Engineer: The target is a flavodoxin-like domain-containing protein from Eubacteriales. Its site combines a helical face with neighbouring loops and strands, and the binder is a 63-residue minibinder with two helices.

Target sequence: MNSIIIYYSRSGNTEKIAKRLQSDLKNIPAIKIEPEEAYGNYIKSCIRVVKENRKKVTPKFTTPIPDLHEYDTVFIGFPIWAQDIPKFVQDFIRQCDTKGKTVIPFATYGMSGISRAKKTLNILFDGSQIKLPFGSGRFKKGNYGEWLAEIEKL

Starting binder: NFEISDDMSPEEKAFVRMAQKVVVIVQKTIKEDEDEEGEGAREFSAEETESLFQLLQDLLYYQ

The predicted pose of the binder on its target:
């Protein structure tokens, strides 16, 4: 299994999972998606996201699109924002070639859940196999150890 | 519309109450900015308010 991690994290919760996974899978490559303008504290981030949605603007990102041809498995990590994947993360994913690959999504959230991203994941990864989705919330933590055990059986 | 429910823990209730208060602040700020930009302040629909509430709850986790 040749794997890569691609993720976005604003405040570090998604990044914590990504770095733990990277270490546990023997330091596989990881790429952090960076928006052109970083999101600030949660109040400013909320105001900005709402303004972007009301103006129908998708922010730009600076992270180069990776060449995925050597990888058979892609881990995709993101926070849940407004009950979905952040728009610029979706835009980044659309530019990646994941066809024919196994995709393993992981998400962090306050009180929502990874099921909120299910429809968008199916659209973005049409032609891929989505396996072992993992969610971890503020009030209902996911079981990372069990998730890792299932990943290692692939 | 997002309400406190009896089956929430005290911590969850406090979290939801904070999000409710912040919704008002964020809506006021955005309307003021729209006025200053000459676009005229737009009211928030019920759907927009619910989406903002859900966003705040998820973003508050990530501070």
């Amino acid at each position: 299994m040749n794997s890569i991690i691609i993720y976005y994290s604003r405040s570090g919760n998604t990044e914590k999972i990504a770095k733990r996974l990277q270490s546990d899978l023997k330091n596989i490559p990881a790429i952090k998606i960076e928006p052109e303008e970083a999101y600030g504290n949660y109040i400013k981030s909320c105001i900005r996201v709402v303004k972007e949605n009301r103006k129908k603007v998708t922010p730009k990102f600076t992270t180069p699109i990776p060449d995925l041809h050597e990888y058979d498995t892609v881990f995709i990590g993101f926070p849940i924002w407004a009950q979905d994947i952040p728009k610029f993360v979706q835009d980044f994913i659309r530019q990646c070639d994941t066809k024919g690959k196994t995709v393993i999504p992981f998400a962090t959230y306050g009180m929502s859940g990874i099921s909120r991203a299910k429809k968008t994941l199916n659209i973005l990864f049409d032609g891929s196999q989505i396996k072992l989705p993992f969610g971890s919330g503020r009030f209902k933590k996911g079981n990372y150890g069990e998730w890792l055990a299932e990943i290692e059986k692939l | 519309n997002f309400e406190i429910s009896d089956d929430m823990s005290p911590e969850e209730k406090a979290f939801v109450r904070m999000a409710q208060k912040v919704v008002v602040i964020v809506q006021k700020t955005i309307k003021e900015d729209e006025d200053e930009e000459g676009e005229g302040a737009r009211e928030f629909s019920a759907e927009e308010t619910e989406s903002l509430f859900q966003l705040l709850q998820d973003l508050l986790y990530y501070q």

How should I read the results?

Analyst: Every structure and binding effect here comes from computation, so treat each as a plausible estimate that has not been measured.

Engineer: What does V22T+I30V do in the binder's first helix? V22 grazes target Y42 and I43, while I30 rests on target I47, V50 and K51.

Analyst: It is predicted to improve binding and becomes the running best. T22 grazes target I43, V30 keeps target V50 and K51, and binder E37 gains a salt bridge to K51. Less bulk may let the helices settle together, though neither substitution is isolated.

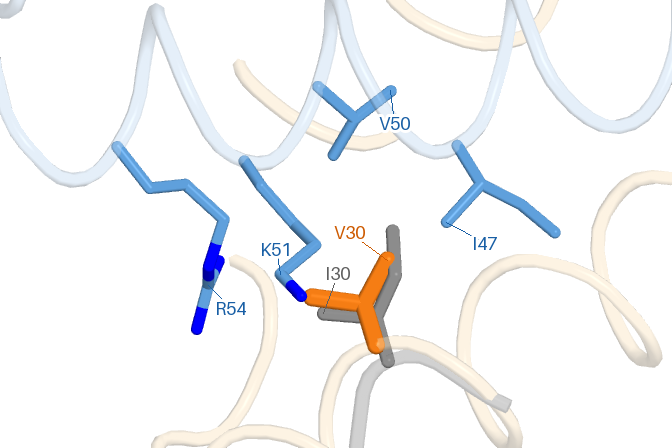
I30V beside target I47, V50 and K51, with the old side chain gray, the new one orange and target residues blue. These views use one predicted model apiece and draw its polar contacts as dashes; the text goes by what most predictions agree on, which may be fewer bonds.

Engineer: Building on that, what about L60W+Y62T+Q63T? L60 touches target Y42, and in the tail Y62 touches target N13 while Q63's backbone hydrogen-bonds to target S11.

Analyst: Predicted binding is about the same, so the running best stays. W60 still meets target Y42, and both threonines bond to target S11 through their backbones, which may explain the tolerance.

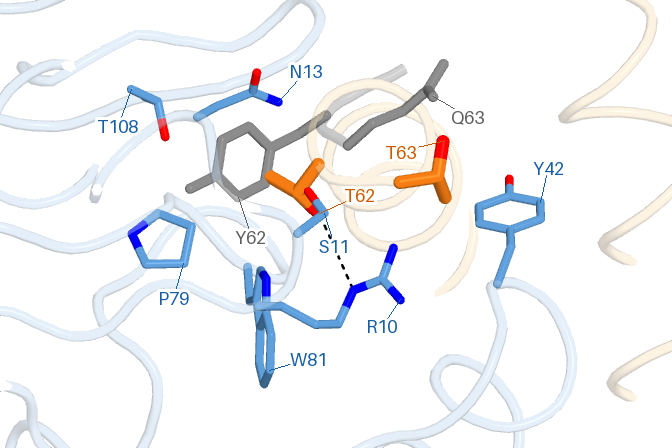
Y62T and Q63T near target R10, S11, N13 and Y42.

Engineer: And V30L+L59K+Y61F? V30 touches target V50 and K51. In the second helix, L59 nestles among target R10, S45, C46 and W81, and Y61 meets target G110 and R138.

Analyst: This design is expected to be a much weaker binder. L30 adds target R54, F61 loses target G110, and K59 puts a positive charge beside target R10. Repulsion in a largely nonpolar pocket is a plausible cause, but the other substitutions may contribute.

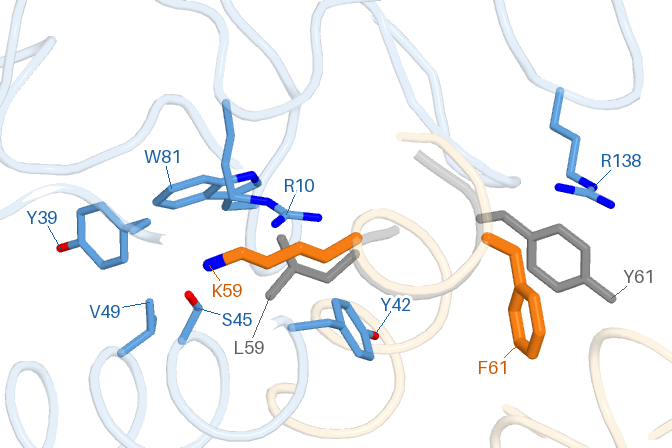
L59K and Y61F with target R10, Y42, W81 and R138.

Engineer: V30N+D58H+L59R revisits two of those positions. It also replaces D58, which lies against target I80 and hydrogen-bonds to the target's S112 side chain and G110, M111 and S112 backbone.

Analyst: Predicted affinity decreases sharply. The binder cannot be placed reliably, so its new contacts are unknown. Losing aspartate's hydrogen bonds together with two nonpolar side chains could account for that.

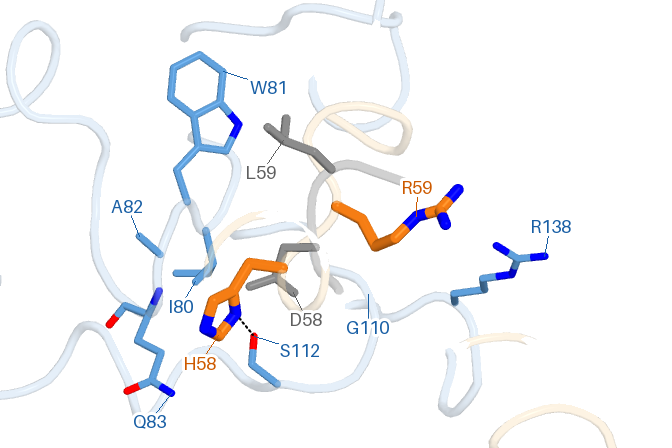
D58H and L59R with target I80, W81, G110 and S112.

Engineer: How does E12I+E43M+F44R fare? E12 leans on target F139. In the binder's connecting loop, E43 brushes target R54, and F44 covers target V50 and R54.

Analyst: It is predicted to impair binding severely. I12 keeps target F139, but M43 and R44 find no lasting partner, and binder E11 and E37 each lose a salt bridge. Arginine is probably a poor replacement for an aromatic ring beside the target's positive R54, though its share is uncertain.

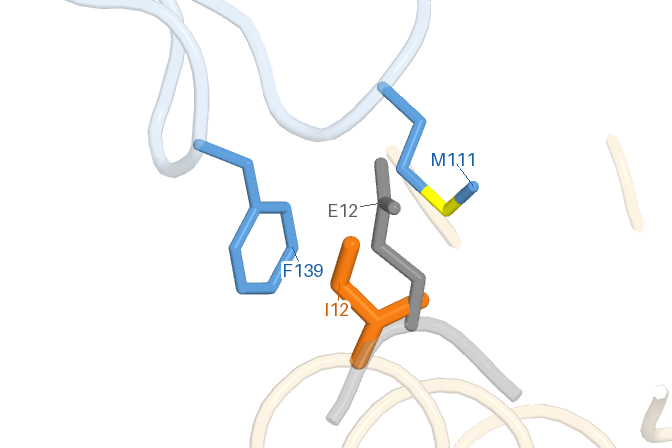
E12I beside target M111 and F139.

Engineer: What about R42W+Y61K? R42 lies against target R54 despite their like charges and bonds to it through the backbone. Y61 has target G110 and R138.

Analyst: Predicted binding is weaker. W42 retains the backbone bond, while K61 only skims target Y42 and R138. Reduced packing at either position may be responsible.

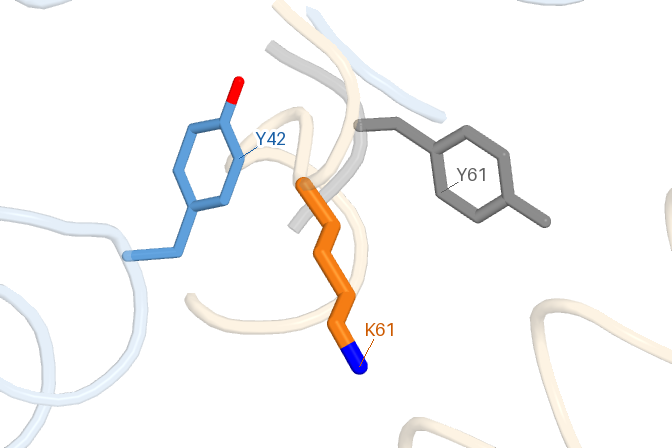
Y61K near target Y42, with the old binder overlaid on the new pose.

Engineer: Consider E34Y+Y62V. E34 forms a salt bridge with target R54, and Y62 touches target N13.

Analyst: The pair is predicted to weaken binding. Y34 lies against target R54 and K55, and V62 moves to target S11. A neutral ring may not repay the lost charge pairing, but this design alone cannot separate the substitutions.

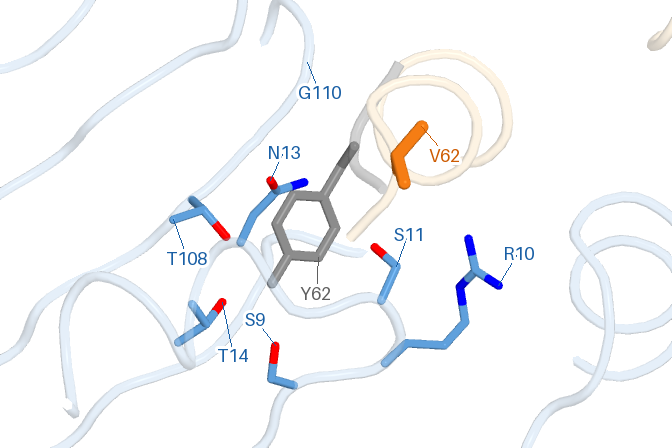
Y62V among target R10, S11 and N13.

Engineer: And E34W+E37W+D58W? E34 pairs with target R54, E37 with target K51 and K55, and D58 with the target's G110 to S112 loop.

Analyst: Predicted binding is far weaker. W34 has no stable contact, W37 rests on target K51, and W58 shifts to target R10, P79, W81, T108 and Y109. These new contacts apparently cannot replace the acids' salt bridges and hydrogen bonds.

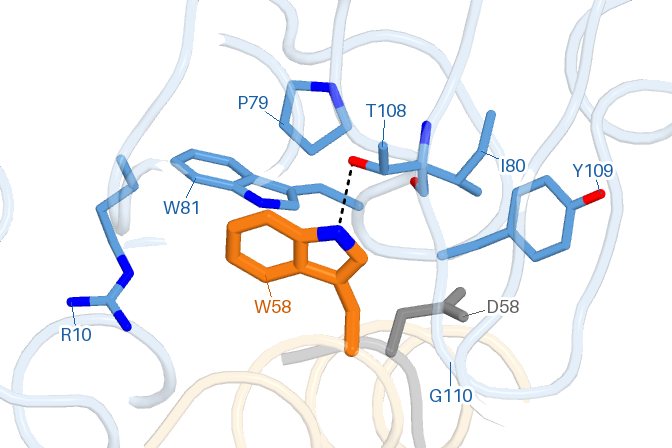
D58W among target R10, P79, W81, T108 and Y109.

Engineer: What does Y62V do alone, removing the ring that touches target N13?

Analyst: Predicted affinity is essentially unchanged. V62 only brushes target R10, S11 and N13, so the ring seems dispensable. That points to E34Y as the likely liability in the earlier pair.

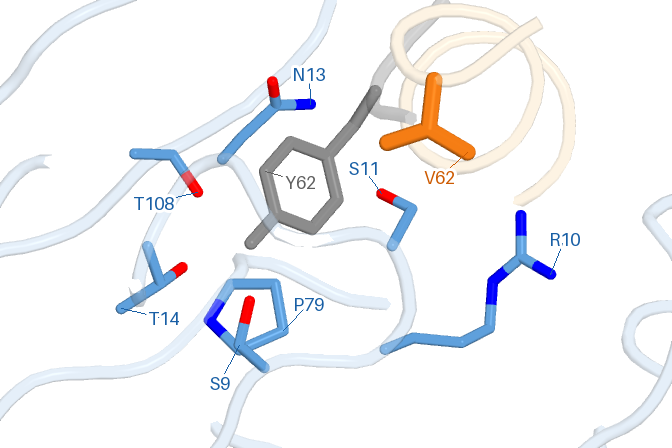
Y62V near target R10, S11, N13 and P79.

Engineer: And Y61R alone, where tyrosine meets target G110 and R138?

Analyst: Predicted binding holds about level. R61 stays against target R138 despite the like charge, and binder Y62 gains a hydrogen bond to that residue's backbone. Positive charge at this position therefore seems insufficient to explain the R42W+Y61K result.

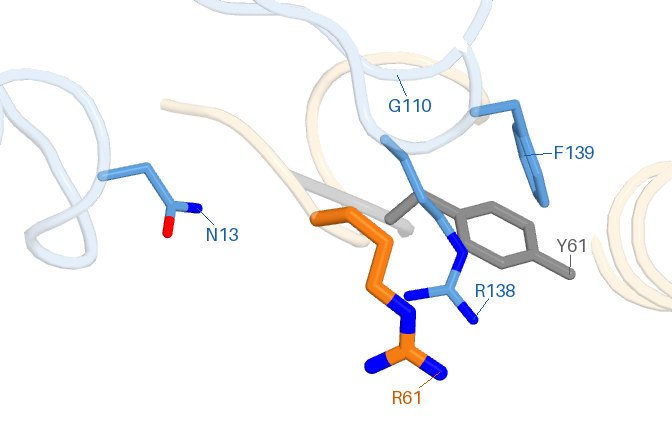
Y61R beside target N13, G110, R138 and F139.

Engineer: What happens with R42Q, given that the arginine sits close to target R54?

Analyst: It is expected to bind about as well. Q42 keeps the backbone hydrogen bond to target R54, which needs no particular side chain. Any relief from repulsion may be offset by lost packing.

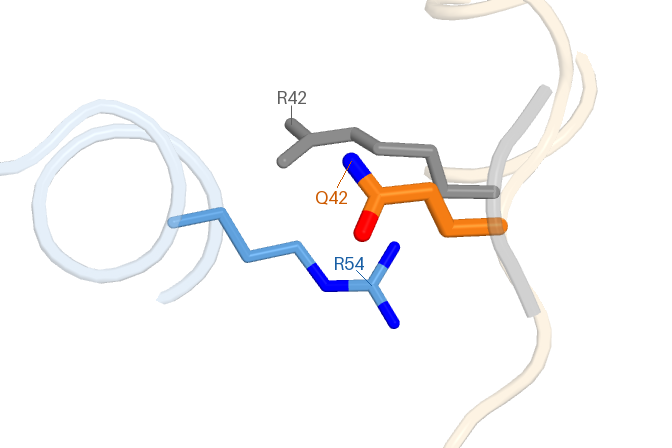
R42Q beside target R54.

Engineer: How about S51A in the second helix? The serine only grazes target A82.

Analyst: Predicted affinity hardly moves. Alanine makes the same glancing contact, suggesting that the hydroxyl contributes little.

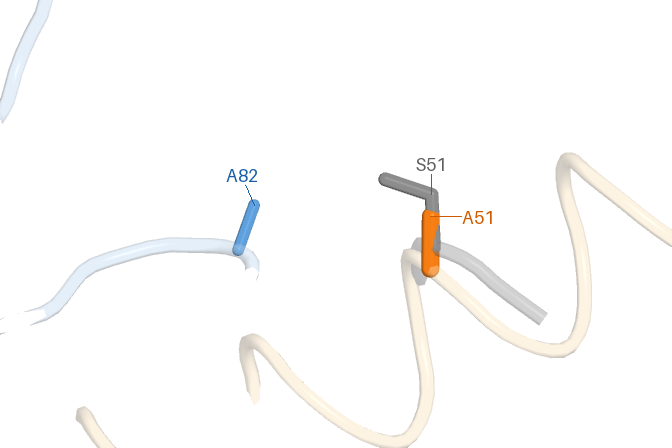
S51A beside target A82.

Engineer: Take E12M+V30N+Q63H. E12 touches target F139, V30 touches target V50 and K51, and Q63's backbone bonds to target S11.

Analyst: This is predicted to weaken binding greatly. M12 keeps target F139, and H63 has no steady partner. N30 trades target V50 for I47 and hydrogen-bonds to target K51, while binder L59 loses target S45 and C46. A polar residue may unsettle the helical packing, although it is not tested alone.

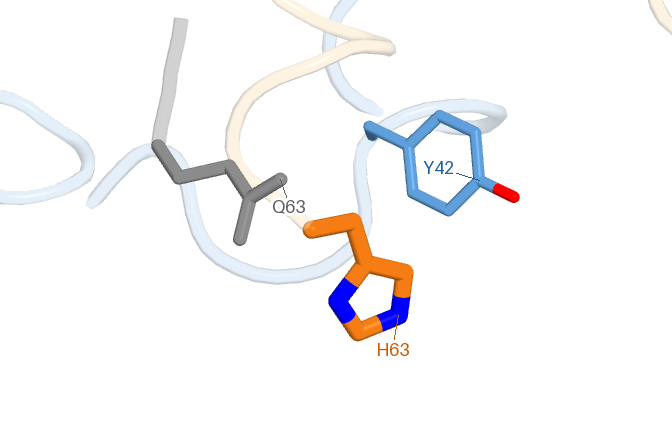
Q63H near target Y42, with the old binder overlaid on the new pose.

Engineer: What about D58Y by itself, replacing the aspartate that bonds to the target's G110 to S112 loop?

Analyst: Predicted affinity decreases. Y58 lies against target P79, W81, T108 and Y109 and hydrogen-bonds to T108, but the original loop bonds disappear. A compact carboxylate probably suits those backbone amides and the serine hydroxyl better than a large ring does.

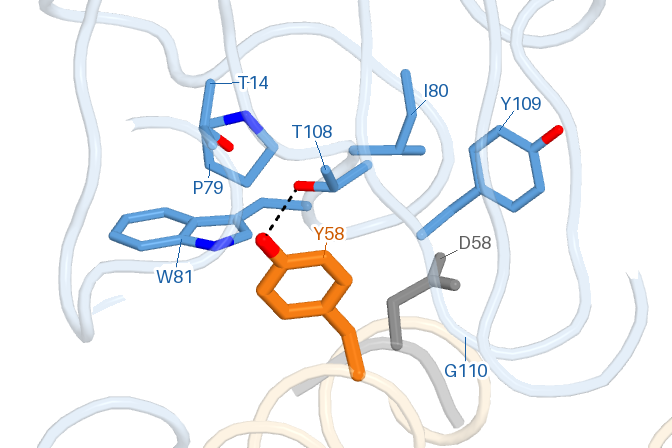
D58Y among target P79, W81, T108 and Y109.

Engineer: And Q63E, where the glutamine's backbone bonds to target S11?

Analyst: There is little change in predicted binding. E63 only skims target R10 and S11, without forming a salt bridge. The chain end may be too mobile to hold one.

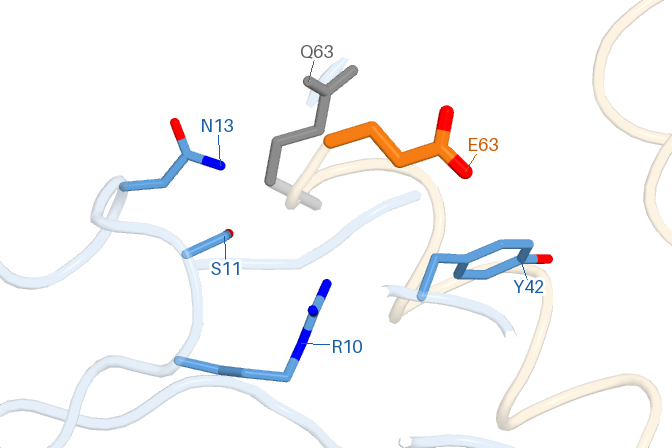
Q63E near target R10, S11, N13 and Y42.

Engineer: What of E11L+Q63I? E11 forms a salt bridge with target R138 and touches target F139, while Q63 has that bond to target S11.

Analyst: Predicted binding is similar, so V22T+I30V remains the running best. L11 keeps only target F139, and I63's backbone bonds to target R138. The lost interactions seem either minor or compensated.

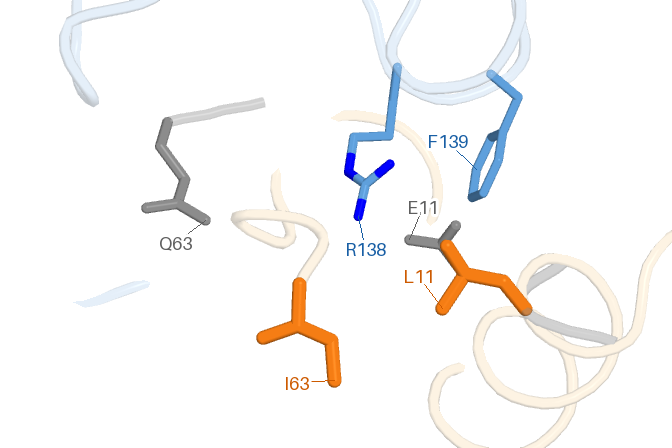
E11L and Q63I with target R138 and F139, the old binder overlaid on the new pose.

Engineer: How does E12M+L52V+Y62D compare? E12 rests on target F139, L52 brushes target C46 and V50, and Y62 touches target N13.

Analyst: It is expected to be a stronger binder and becomes the running best. M12 keeps target F139, and V52 settles against target V50. D62 forms a salt bridge with target R10 and hydrogen bonds with target R10, S11 and W81. That polar network is an attractive explanation, since a short carboxylate can accept several hydrogen bonds, but the credit belongs to the three substitutions together.

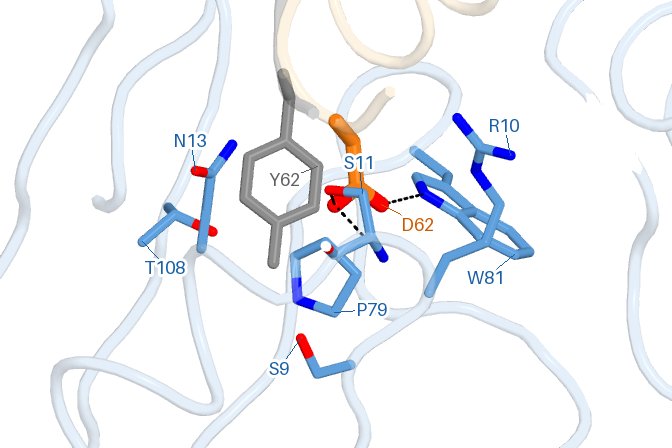
Y62D among target R10, S11, N13 and W81.

Engineer: From that design, what does L56A do? The leucine touches target C46, and its backbone hydrogen-bonds to target Y42.

Analyst: It is predicted to strengthen binding and is carried forward. A56 gives up target C46 but keeps the backbone bond. Binder T22 now hydrogen-bonds to target Y42 and packs against target I43, and binder F15 gains target R138, although D62 loses its salt bridge. The smaller side chain probably lets neighbouring residues fit more closely.

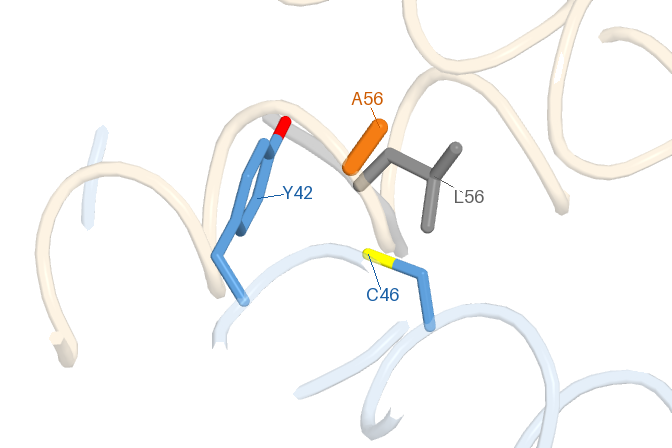
L56A beside target Y42 and C46.

Engineer: Which design is best overall?

Analyst: The one carrying E12M+V22T+I30V+L52V+L56A+Y62D. Its predicted binding is much stronger than the starting binder's, and its interface is modelled with confidence.

Final binder: NFEISDDMSPEMKAFVRMAQKTVVIVQKTVKEDEDEEGEGAREFSAEETESVFQLAQDLLYDQ

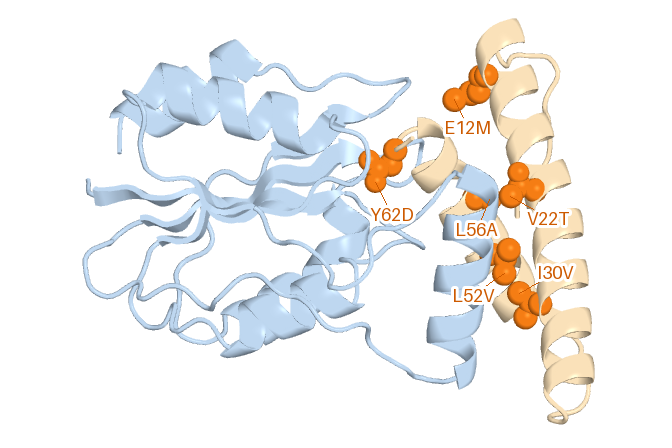
The final complex, with the target pale blue, the binder pale orange and side chains that differ from the start as orange spheres.

Engineer: So what does this target want from a binder?

Analyst: The predictions favor short acidic side chains at the target's loops: binder D58 against target G110 to S112, and binder D62 against target R10, S11 and W81. The case for D58 is firmer, because replacing it alone weakens predicted binding. Along the first helix, they favor acids such as E34 and E37 facing the target's positive K51, R54 and K55.

Nonpolar packing carries much of the rest. Binder V26, V30, F44 and V52 gather around target V50, binder L55 and L59 meet target C46 and W81, and binder M12, F15 and V16 cover the target's M111 and F139 patch. Near target Y42, the predictions favor a small alanine at binder position 56, with T22 supplying a hydrogen bond. Binder positions 42, 51, 60, 61 and 63 each tolerate at least one alternative.

They argue against bulky rings at binder position 58 and probably 34. Positive charges at binder positions 44 and 59 and asparagine at 30 also look worth avoiding, though that evidence comes only from combined substitutions.